# Shaping a minibinder against a Campylobacter cupin protein

The target is a cupin domain-containing protein from Campylobacter, and the sequence used here may be one domain of it. The site is a stretch of β-strands, rich in hydrophobic side chains and bordered by loops.

Target sequence: MQELESKGIHGNFKGDNKIFSGNVKISMMFKSNEWRNFSGALVEFEPSARSAWHTHPQGQTLIVTNGEILTKVPGQKAFIAKKGDVISCPIGVKHFHGATNTSSGAHIALTGEKDGKNVEWLELVSDEEYKEALDEAKK

The 64-residue minibinder meets this site with a short strand, its flanking loops and two helices.

Starting binder sequence: GIEVTRNPYPEDSLNETFARIARGLLRRGSPAERAAHDALVEASRIYLAARGETFRYDPNADLQ

Backbone model:
């Protein structure tokens, strides 16, 4: 699995199609280190783009900066978050994030790290799963 | 589950929004919230600098 890497504070790279669907741009702000157990990144989704299903072994906090961010947890109602909303992702909860089909979406991700790992990637989110979550969030 | 905390002031700038979230973390003050506060301040500074802005943050603004 290709890791999230940055060429610098202002650098960015395209999200790996093995763990993102559609066009996603990722800009690393800082990495975890010996005194700080968090990384920071900006993640920008074009309309309909989204992550694979995944979990975070040490949790994650998202702050939405632009547009609309769709989030789905199996067994829970999907929701759309907007600029300034905070999404709190506890340890071990399977979920995905993406933009809606009519708007881009972007968020800062503050991601905890445990034993050198900040994410466990699972399967890609199908078009059918994405549409179901999107329709659910709009009701 | 995953929780969403809605932005109570959607007309505020991102600077004001980041600052308000950071002050909330600092006010609650646990070691984990202090770590999250510091990470958010750094991310906010970097995010805004990339857009030509300086992050303006007064950790005591909520005390009025």
């Amino acid at each position: 699995m290709q890791e999230l890497e940055s060429k610098g504070i202002h650098g960015n790279f395209k999200g790996d199609n093995k763990i993102f669907s559609g066009n996603v741009k990722i800009s690393m702000m800082f990495k975890s280190n010996e005194w700080r157990n968090f990384s920071g990144a900006l993640v920008e989704f074009e309309p309909s783009a989204r992550s694979a299903w995944h979990t975070h072994p040490q949790g994650q906090t998202l702050i939405v900066t632009n547009g609309e961010i769709l989030t789905k947890v199996p067994g829970q109602k999907a929701f759309i978050a907007k600029k300034g909303d905070v999404i709190s992702c506890p340890i071990g909860v399977k979920h995905f994030h993406g933009a809606t089909n009519t708007s881009s979406g972007a968020h800062i991700a503050l991601t905890g790290e445990k034993d050198g790992k900040n994410v466990e990637w699972l399967e890609l989110v199908s078009d059918e799963e994405y549409k179901e979550a999107l329709d659910e969030a709009k009701k | 589950g995953i929780e969403v905390t809605r932005n109570p002031y959607p007309e505020d700038s991102l600077n004001e929004t980041f600052a308000r979230i950071a002050r909330g973390l600092l006010r609650r003050g646990s070691p984990a919230e202090r770590a999250a506060h510091d990470a958010l301040v750094e991310a906010s500074r970097i995010y805004l600098a990339a857009r030509g802005e300086t992050f303006r943050y007064d950790p005591n603004a909520d005390l009025q």

All structures and binding effects described here are computed predictions, and none has been measured. Each variant is built on and compared with the reference, meaning the best design so far, which at first is the starting binder.

## The N-terminus and the helices

Glutamine in place of the binder's Gly1 has a neutral predicted effect. The glycine only grazes target Gln76, Ser88 and Pro90, whereas glutamine rests against Gln76. Elsewhere, binder Ala39 loses contact with target Leu110. With no net gain, Gly1 stays.

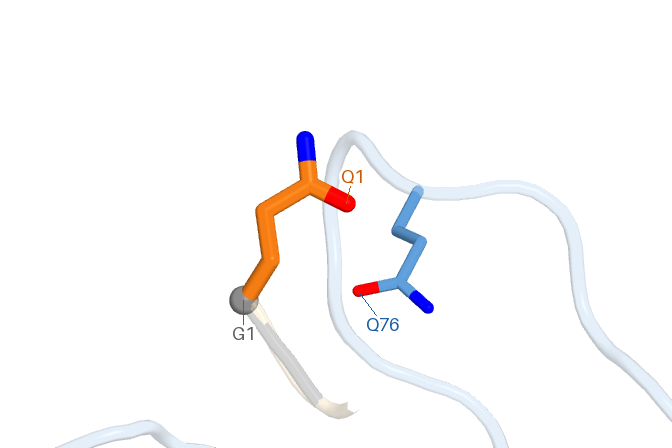
Glutamine (orange, new) in place of binder Gly1 (gray, old), with target Gln76 in blue. These views use one predicted model apiece and draw its polar contacts as dashes; the text counts only contacts that most of the models share.

With tyrosine in place of Thr17, in the binder's first helix, the predicted effect is strongly negative. Threonine lies against target Gly84, while the tyrosine variant cannot be placed reliably on the target. A glycine lets its neighbors come close to the backbone, so there may be no room for a large ring.

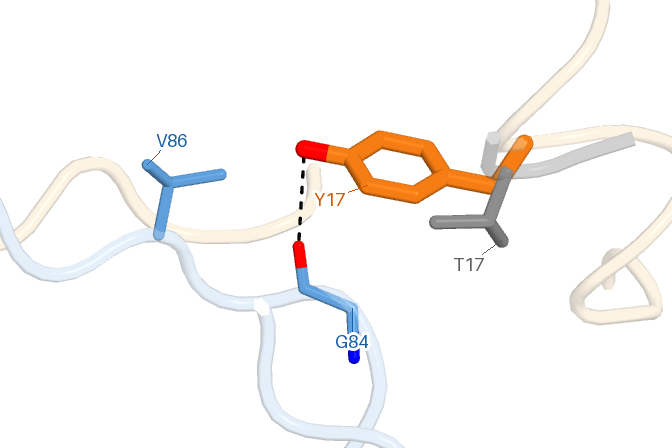
Tyrosine in place of binder Thr17, with target Gly84 and Val86.

Methionine in place of Ile46, in the binder's second helix, has a negative predicted effect. Isoleucine touches both Ile9 and Met29 of the target, but methionine keeps only Met29. Both side chains are hydrophobic, which suggests that isoleucine's branched shape is what suits this spot.

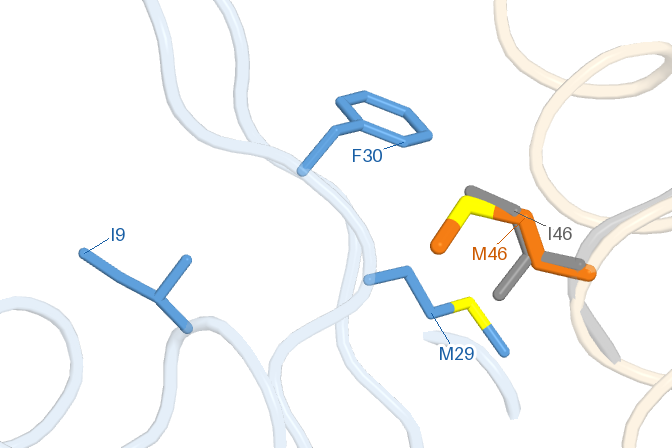
Methionine in place of binder Ile46, with target Ile9, Met29 and Phe30.

## The loop after the strand and the helical face

Aspartate in place of the binder's loop residue Asn7 gives a negative predicted effect. The contact with target Gly84 and the backbone hydrogen bond to target Asp85 survive, but the hydrogen bond to the backbone of target Lys83 is lost. The likely reason is that asparagine's amide can donate a hydrogen bond and a carboxylate cannot. A new backbone bond from binder Pro10 to target Lys83 evidently does not compensate.

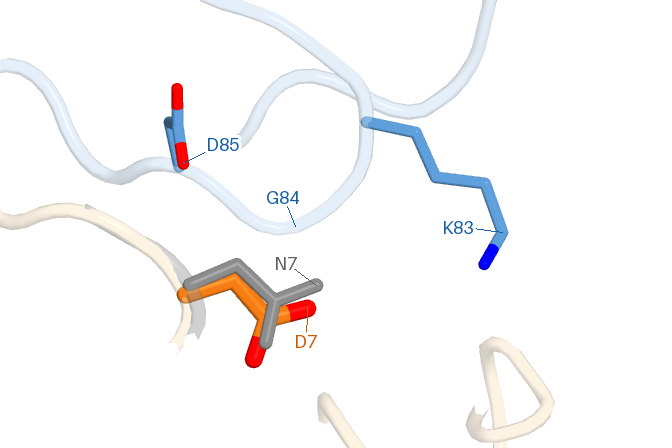
Aspartate in place of binder Asn7, with target Lys83, Gly84 and Asp85.

The predicted effect of arginine in place of Glu42, in the binder's second helix, is neutral. Both residues lie against target Phe30, but glutamate's salt bridge with target Arg36 gives way to neighboring positive charges. That this costs so little suggests the salt bridge adds little. The reference is unchanged.

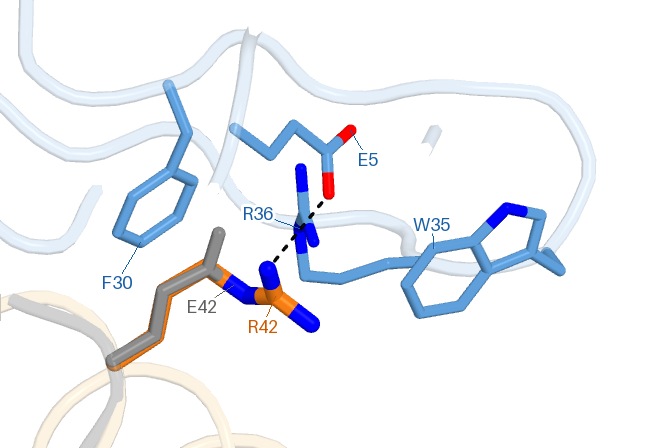
Arginine in place of binder Glu42, with target Glu5, Phe30, Trp35 and Arg36.

For methionine in place of Phe18, in the binder's first helix, the predicted effect is large and negative. The phenyl ring spans target Ile63 and Ile108, while methionine reaches only Ile63. Binder Tyr47 also loses its hydrogen bond to target Asn66. A broad, rigid ring probably covers this hydrophobic surface better than a thin, flexible chain.

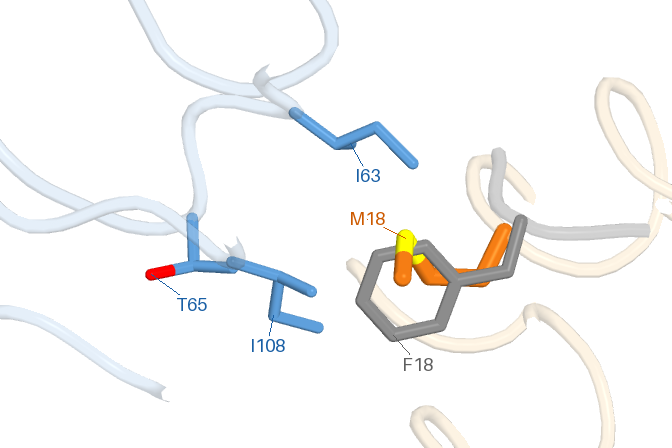
Methionine in place of binder Phe18, with target Ile63, Thr65 and Ile108.

One turn earlier in that helix, phenylalanine in place of Leu14 is predicted to be neutral. Either side chain contacts target Thr65 and Lys83, so the ring finds no new partner, and binder Thr17 loses its contact with target Gly84. Leucine is retained.

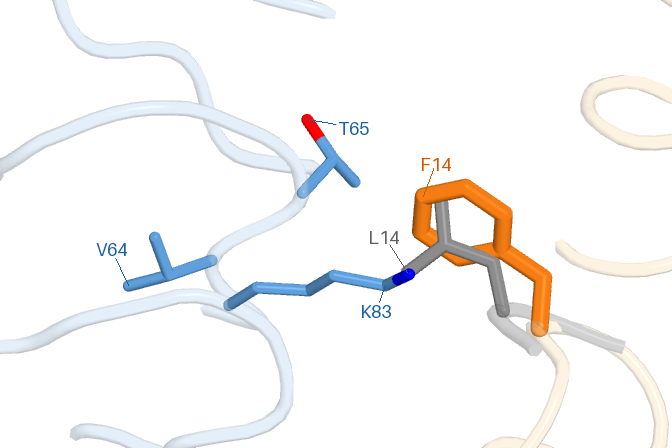
Phenylalanine in place of binder Leu14, with target Val64, Thr65 and Lys83.

Glycine in place of binder Asn7 has a strongly negative predicted effect. Asparagine ties this loop to target Lys83, Gly84 and Asp85, but with glycine no dependable bound arrangement emerges. Removing the side chain plausibly both takes away a hydrogen bond and loosens the loop.

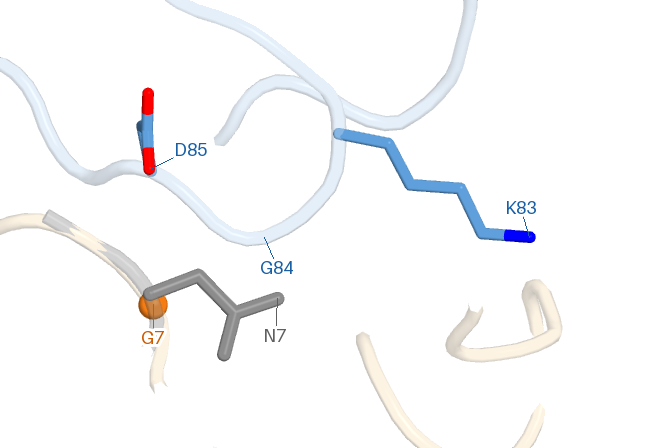
Glycine in place of binder Asn7, with target Lys83, Gly84 and Asp85.

Leucine in place of binder Glu42 has a positive predicted effect, and this variant becomes the reference. Leucine gives up the salt bridge with target Arg36 and keeps the contact with target Phe30. A nonpolar side chain may be a better neighbor for that aromatic ring than a carboxylate, which is costly to shield from water.

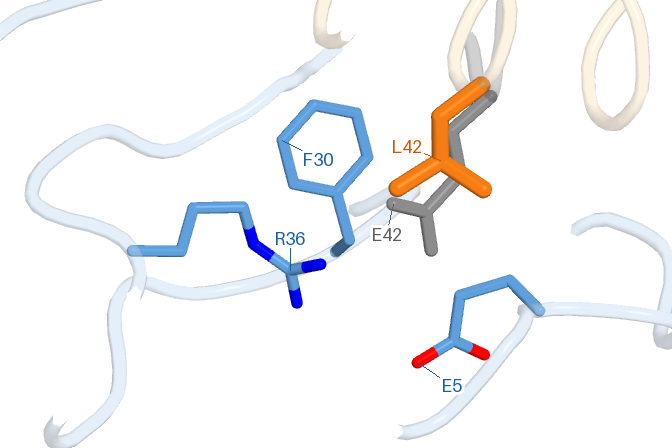
Leucine in place of binder Glu42, with target Glu5, Phe30 and Arg36.

With lysine in place of the binder's new Leu42, the predicted effect is neutral, and leucine stays. Lysine keeps the contact with target Phe30 and also lies along target Arg36, despite their like charges. Its hydrocarbon stem may stand in for leucine, although the contacts do not explain why arginine only matches glutamate.

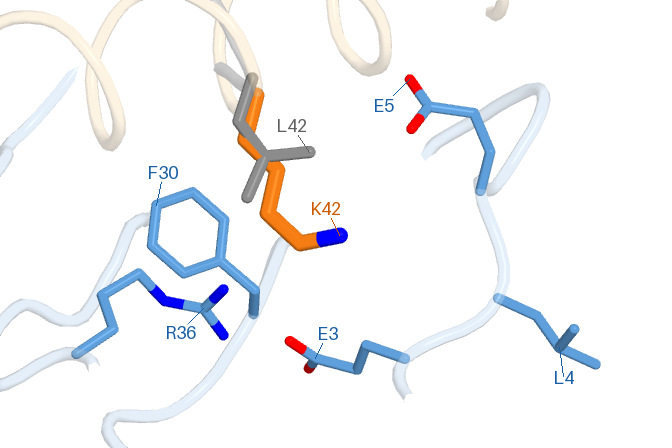
Lysine in place of binder Leu42, with target Glu3, Leu4, Glu5, Phe30 and Arg36.

## The paired strand, its loops and the second helix

Phenylalanine in place of Thr5, in the binder's strand, makes no appreciable difference to predicted binding and is not kept. The backbone hydrogen bond with target Val86 persists, and the ring adds a contact with the same residue. An extra contact need not bring a gain.

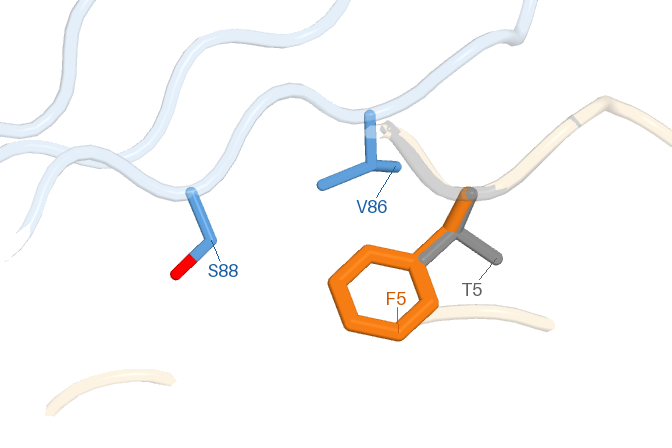
Phenylalanine in place of binder Thr5, with target Val86 and Ser88.

In the binder's second helix, phenylalanine in place of Ala43 has a strongly negative predicted effect. Alanine only brushes target Met29, Phe30, Ile108 and Leu110. The ring presses against target Met29, Phe30, Gly40, Ala41, Leu42 and Ile108, while binder Tyr47 loses its hold on target Thr65 and Ile108. The added bulk seems to act as a wedge, making its own contacts at a neighbor's expense.

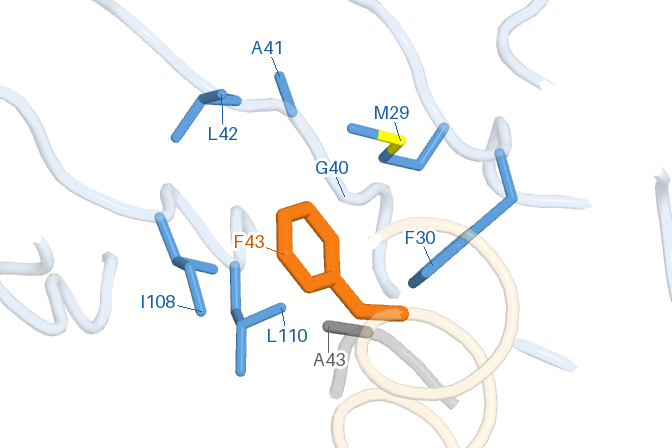
Phenylalanine in place of binder Ala43, with target Met29, Phe30, Gly40, Ala41, Leu42, Ile108 and Leu110.

Glutamine in place of the binder's strand residue Glu3 is neutral in the prediction, so glutamate remains. The backbone hydrogen bond with target Ser88 is preserved, as one would expect of a bond that does not involve the side chain. Farther away, binder Ile46 renews its contact with target Ile9, without evident benefit.

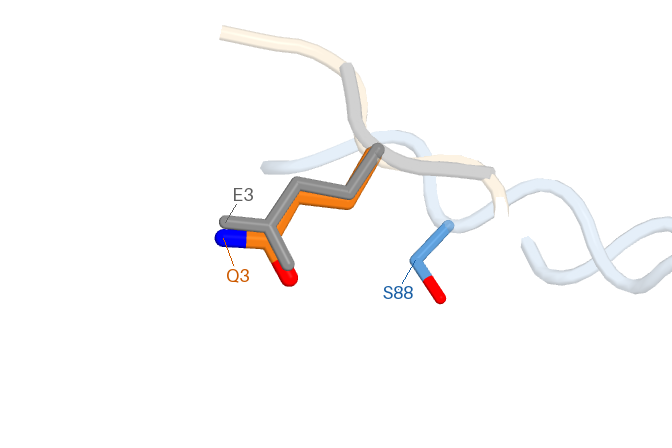
Glutamine in place of binder Glu3, with target Ser88.

Arginine in place of binder Thr5 has a neutral predicted effect and is not adopted. Like threonine and phenylalanine, it pairs through its backbone with target Val86. When such different side chains perform alike, the backbone is probably doing the work.

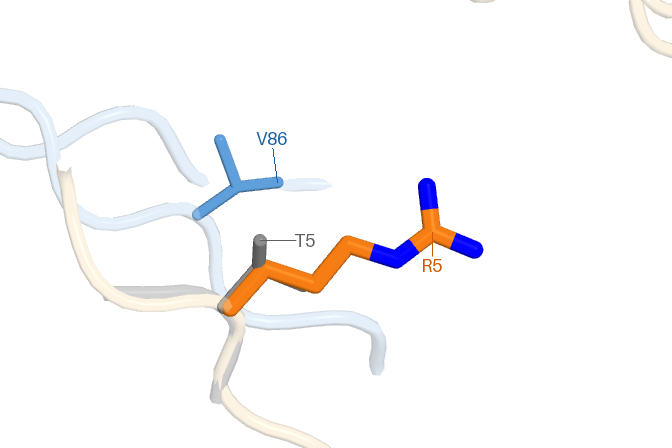
Arginine in place of binder Thr5, with target Val86.

For lysine in place of binder Asn7, the predicted effect is negative. Like aspartate, it keeps the contacts with target Gly84 and Asp85 but loses the hydrogen bond to the backbone of target Lys83. Lysine can donate hydrogen bonds, so the length and geometry of asparagine appear to matter too.

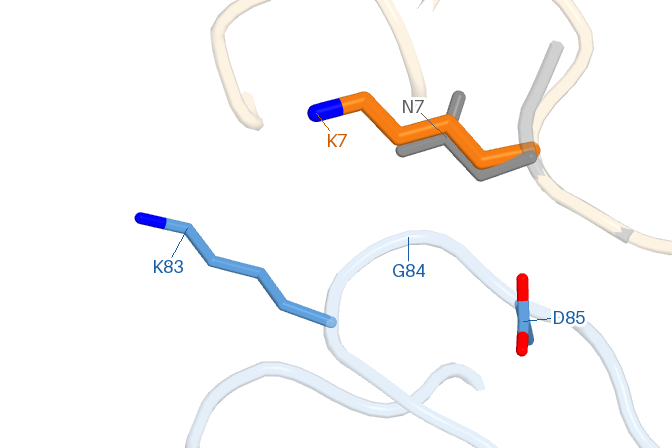
Lysine in place of binder Asn7, with target Lys83, Gly84 and Asp85.

Lysine in place of Ile2, in the binder's N-terminal loop, leaves predicted binding about the same. It retains isoleucine's contacts with target Thr71, Val73, Cys89 and His95 and a backbone hydrogen bond to target Gln76, but loses target Phe79 and Val93. Its long stem may supply enough nonpolar surface. Ile2 stays.

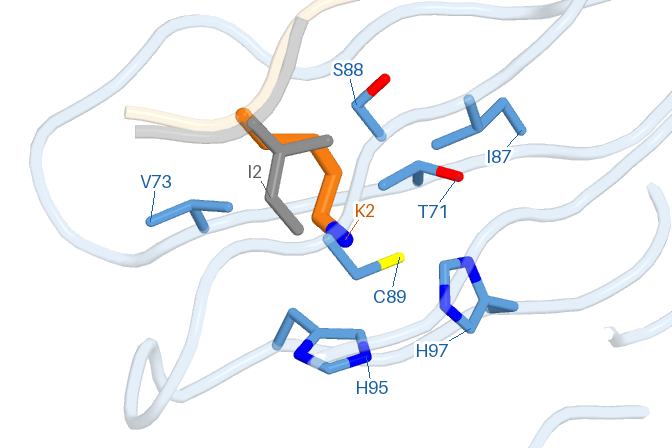
Lysine in place of binder Ile2, with target Thr71, Val73, Ile87, Ser88, Cys89, His95 and His97.

## Across the target's strands

Tyrosine in place of binder Thr17, now in the reference carrying leucine at position 42, again has a strongly negative predicted effect. Where threonine sits against target Gly84, tyrosine leaves the binder's placement uncertain. The repeat is consistent with a local shortage of space.

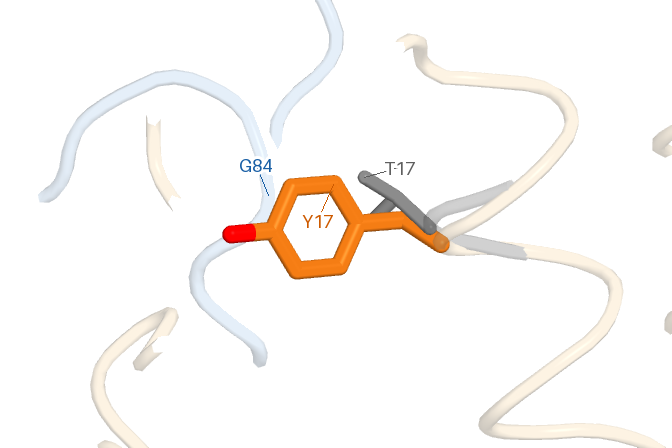
Tyrosine in place of binder Thr17, with target Gly84.

The predicted effect of tyrosine in place of binder Glu3 is neutral, and the substitution is set aside. The ring leans on target Ser88, and the backbone hydrogen bond to that residue remains. As at binder position 5, the strand pairing seems indifferent to the side chain.

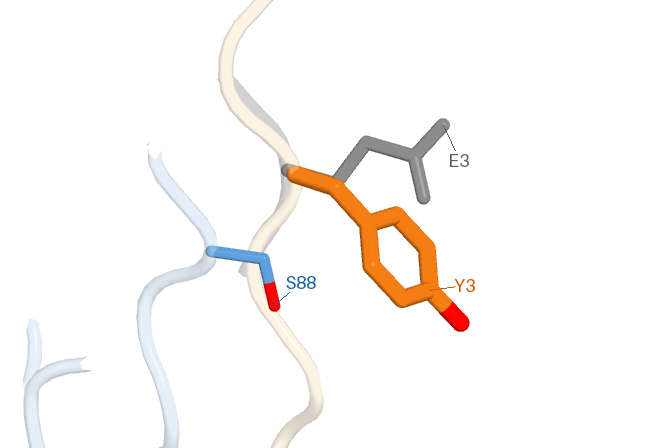
Tyrosine in place of binder Glu3, with target Ser88.

With leucine in place of Ala36, in the binder's second helix, the predicted effect is positive, and the variant becomes the reference. Alanine has no consistent contact with the target, whereas leucine reaches target Phe38, Thr61 and Leu110. Along the same helix, binder Ala43 gains contact with target Phe30, and binder Ile46 with target Ile9. Leucine probably fills a vacant, largely hydrophobic space and helps the helix settle.

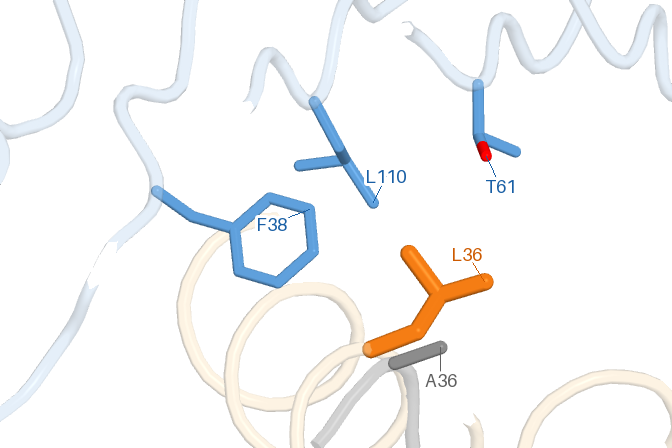
Leucine in place of binder Ala36, with target Phe38, Thr61 and Leu110.

## The interface as a whole

The best design carries leucine in place of both Ala36 and Glu42. Together they have a large positive predicted effect relative to the start, and the interface is modelled with confidence.

Final binder sequence: GIEVTRNPYPEDSLNETFARIARGLLRRGSPAERALHDALVLASRIYLAARGETFRYDPNADLQ

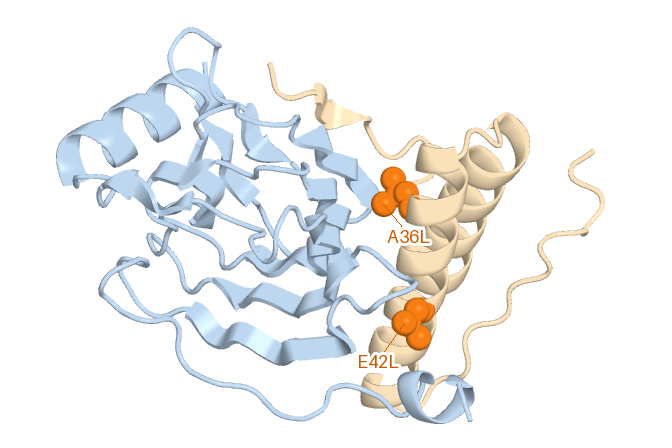
The final complex, with the target in pale blue, the binder in pale orange and the substituted binder side chains Leu36 and Leu42 as orange spheres.

The predictions favor a binder that pairs a strand with the target and covers the adjoining hydrophobic surface with closely fitted helices. Binder positions 3 and 5 bond through their backbones and accept every side chain tried, while the following loop prefers asparagine at position 7 for its bond to target Lys83. Binder Val4, Arg6, Ile21, Ala39, Leu40 and Tyr47 also line the interface, though their preferences are untested.

On the binder's helices, the favored side chains are an aromatic ring at 18, branched isoleucine at 46, leucine at 36, and leucine or lysine at 42, where a salt bridge appears dispensable. The predictions argue against replacing Asn7, trading Phe18 or Ile46 for methionine, and putting large rings at 17 or 43, where the target seems to leave room only for a small side chain.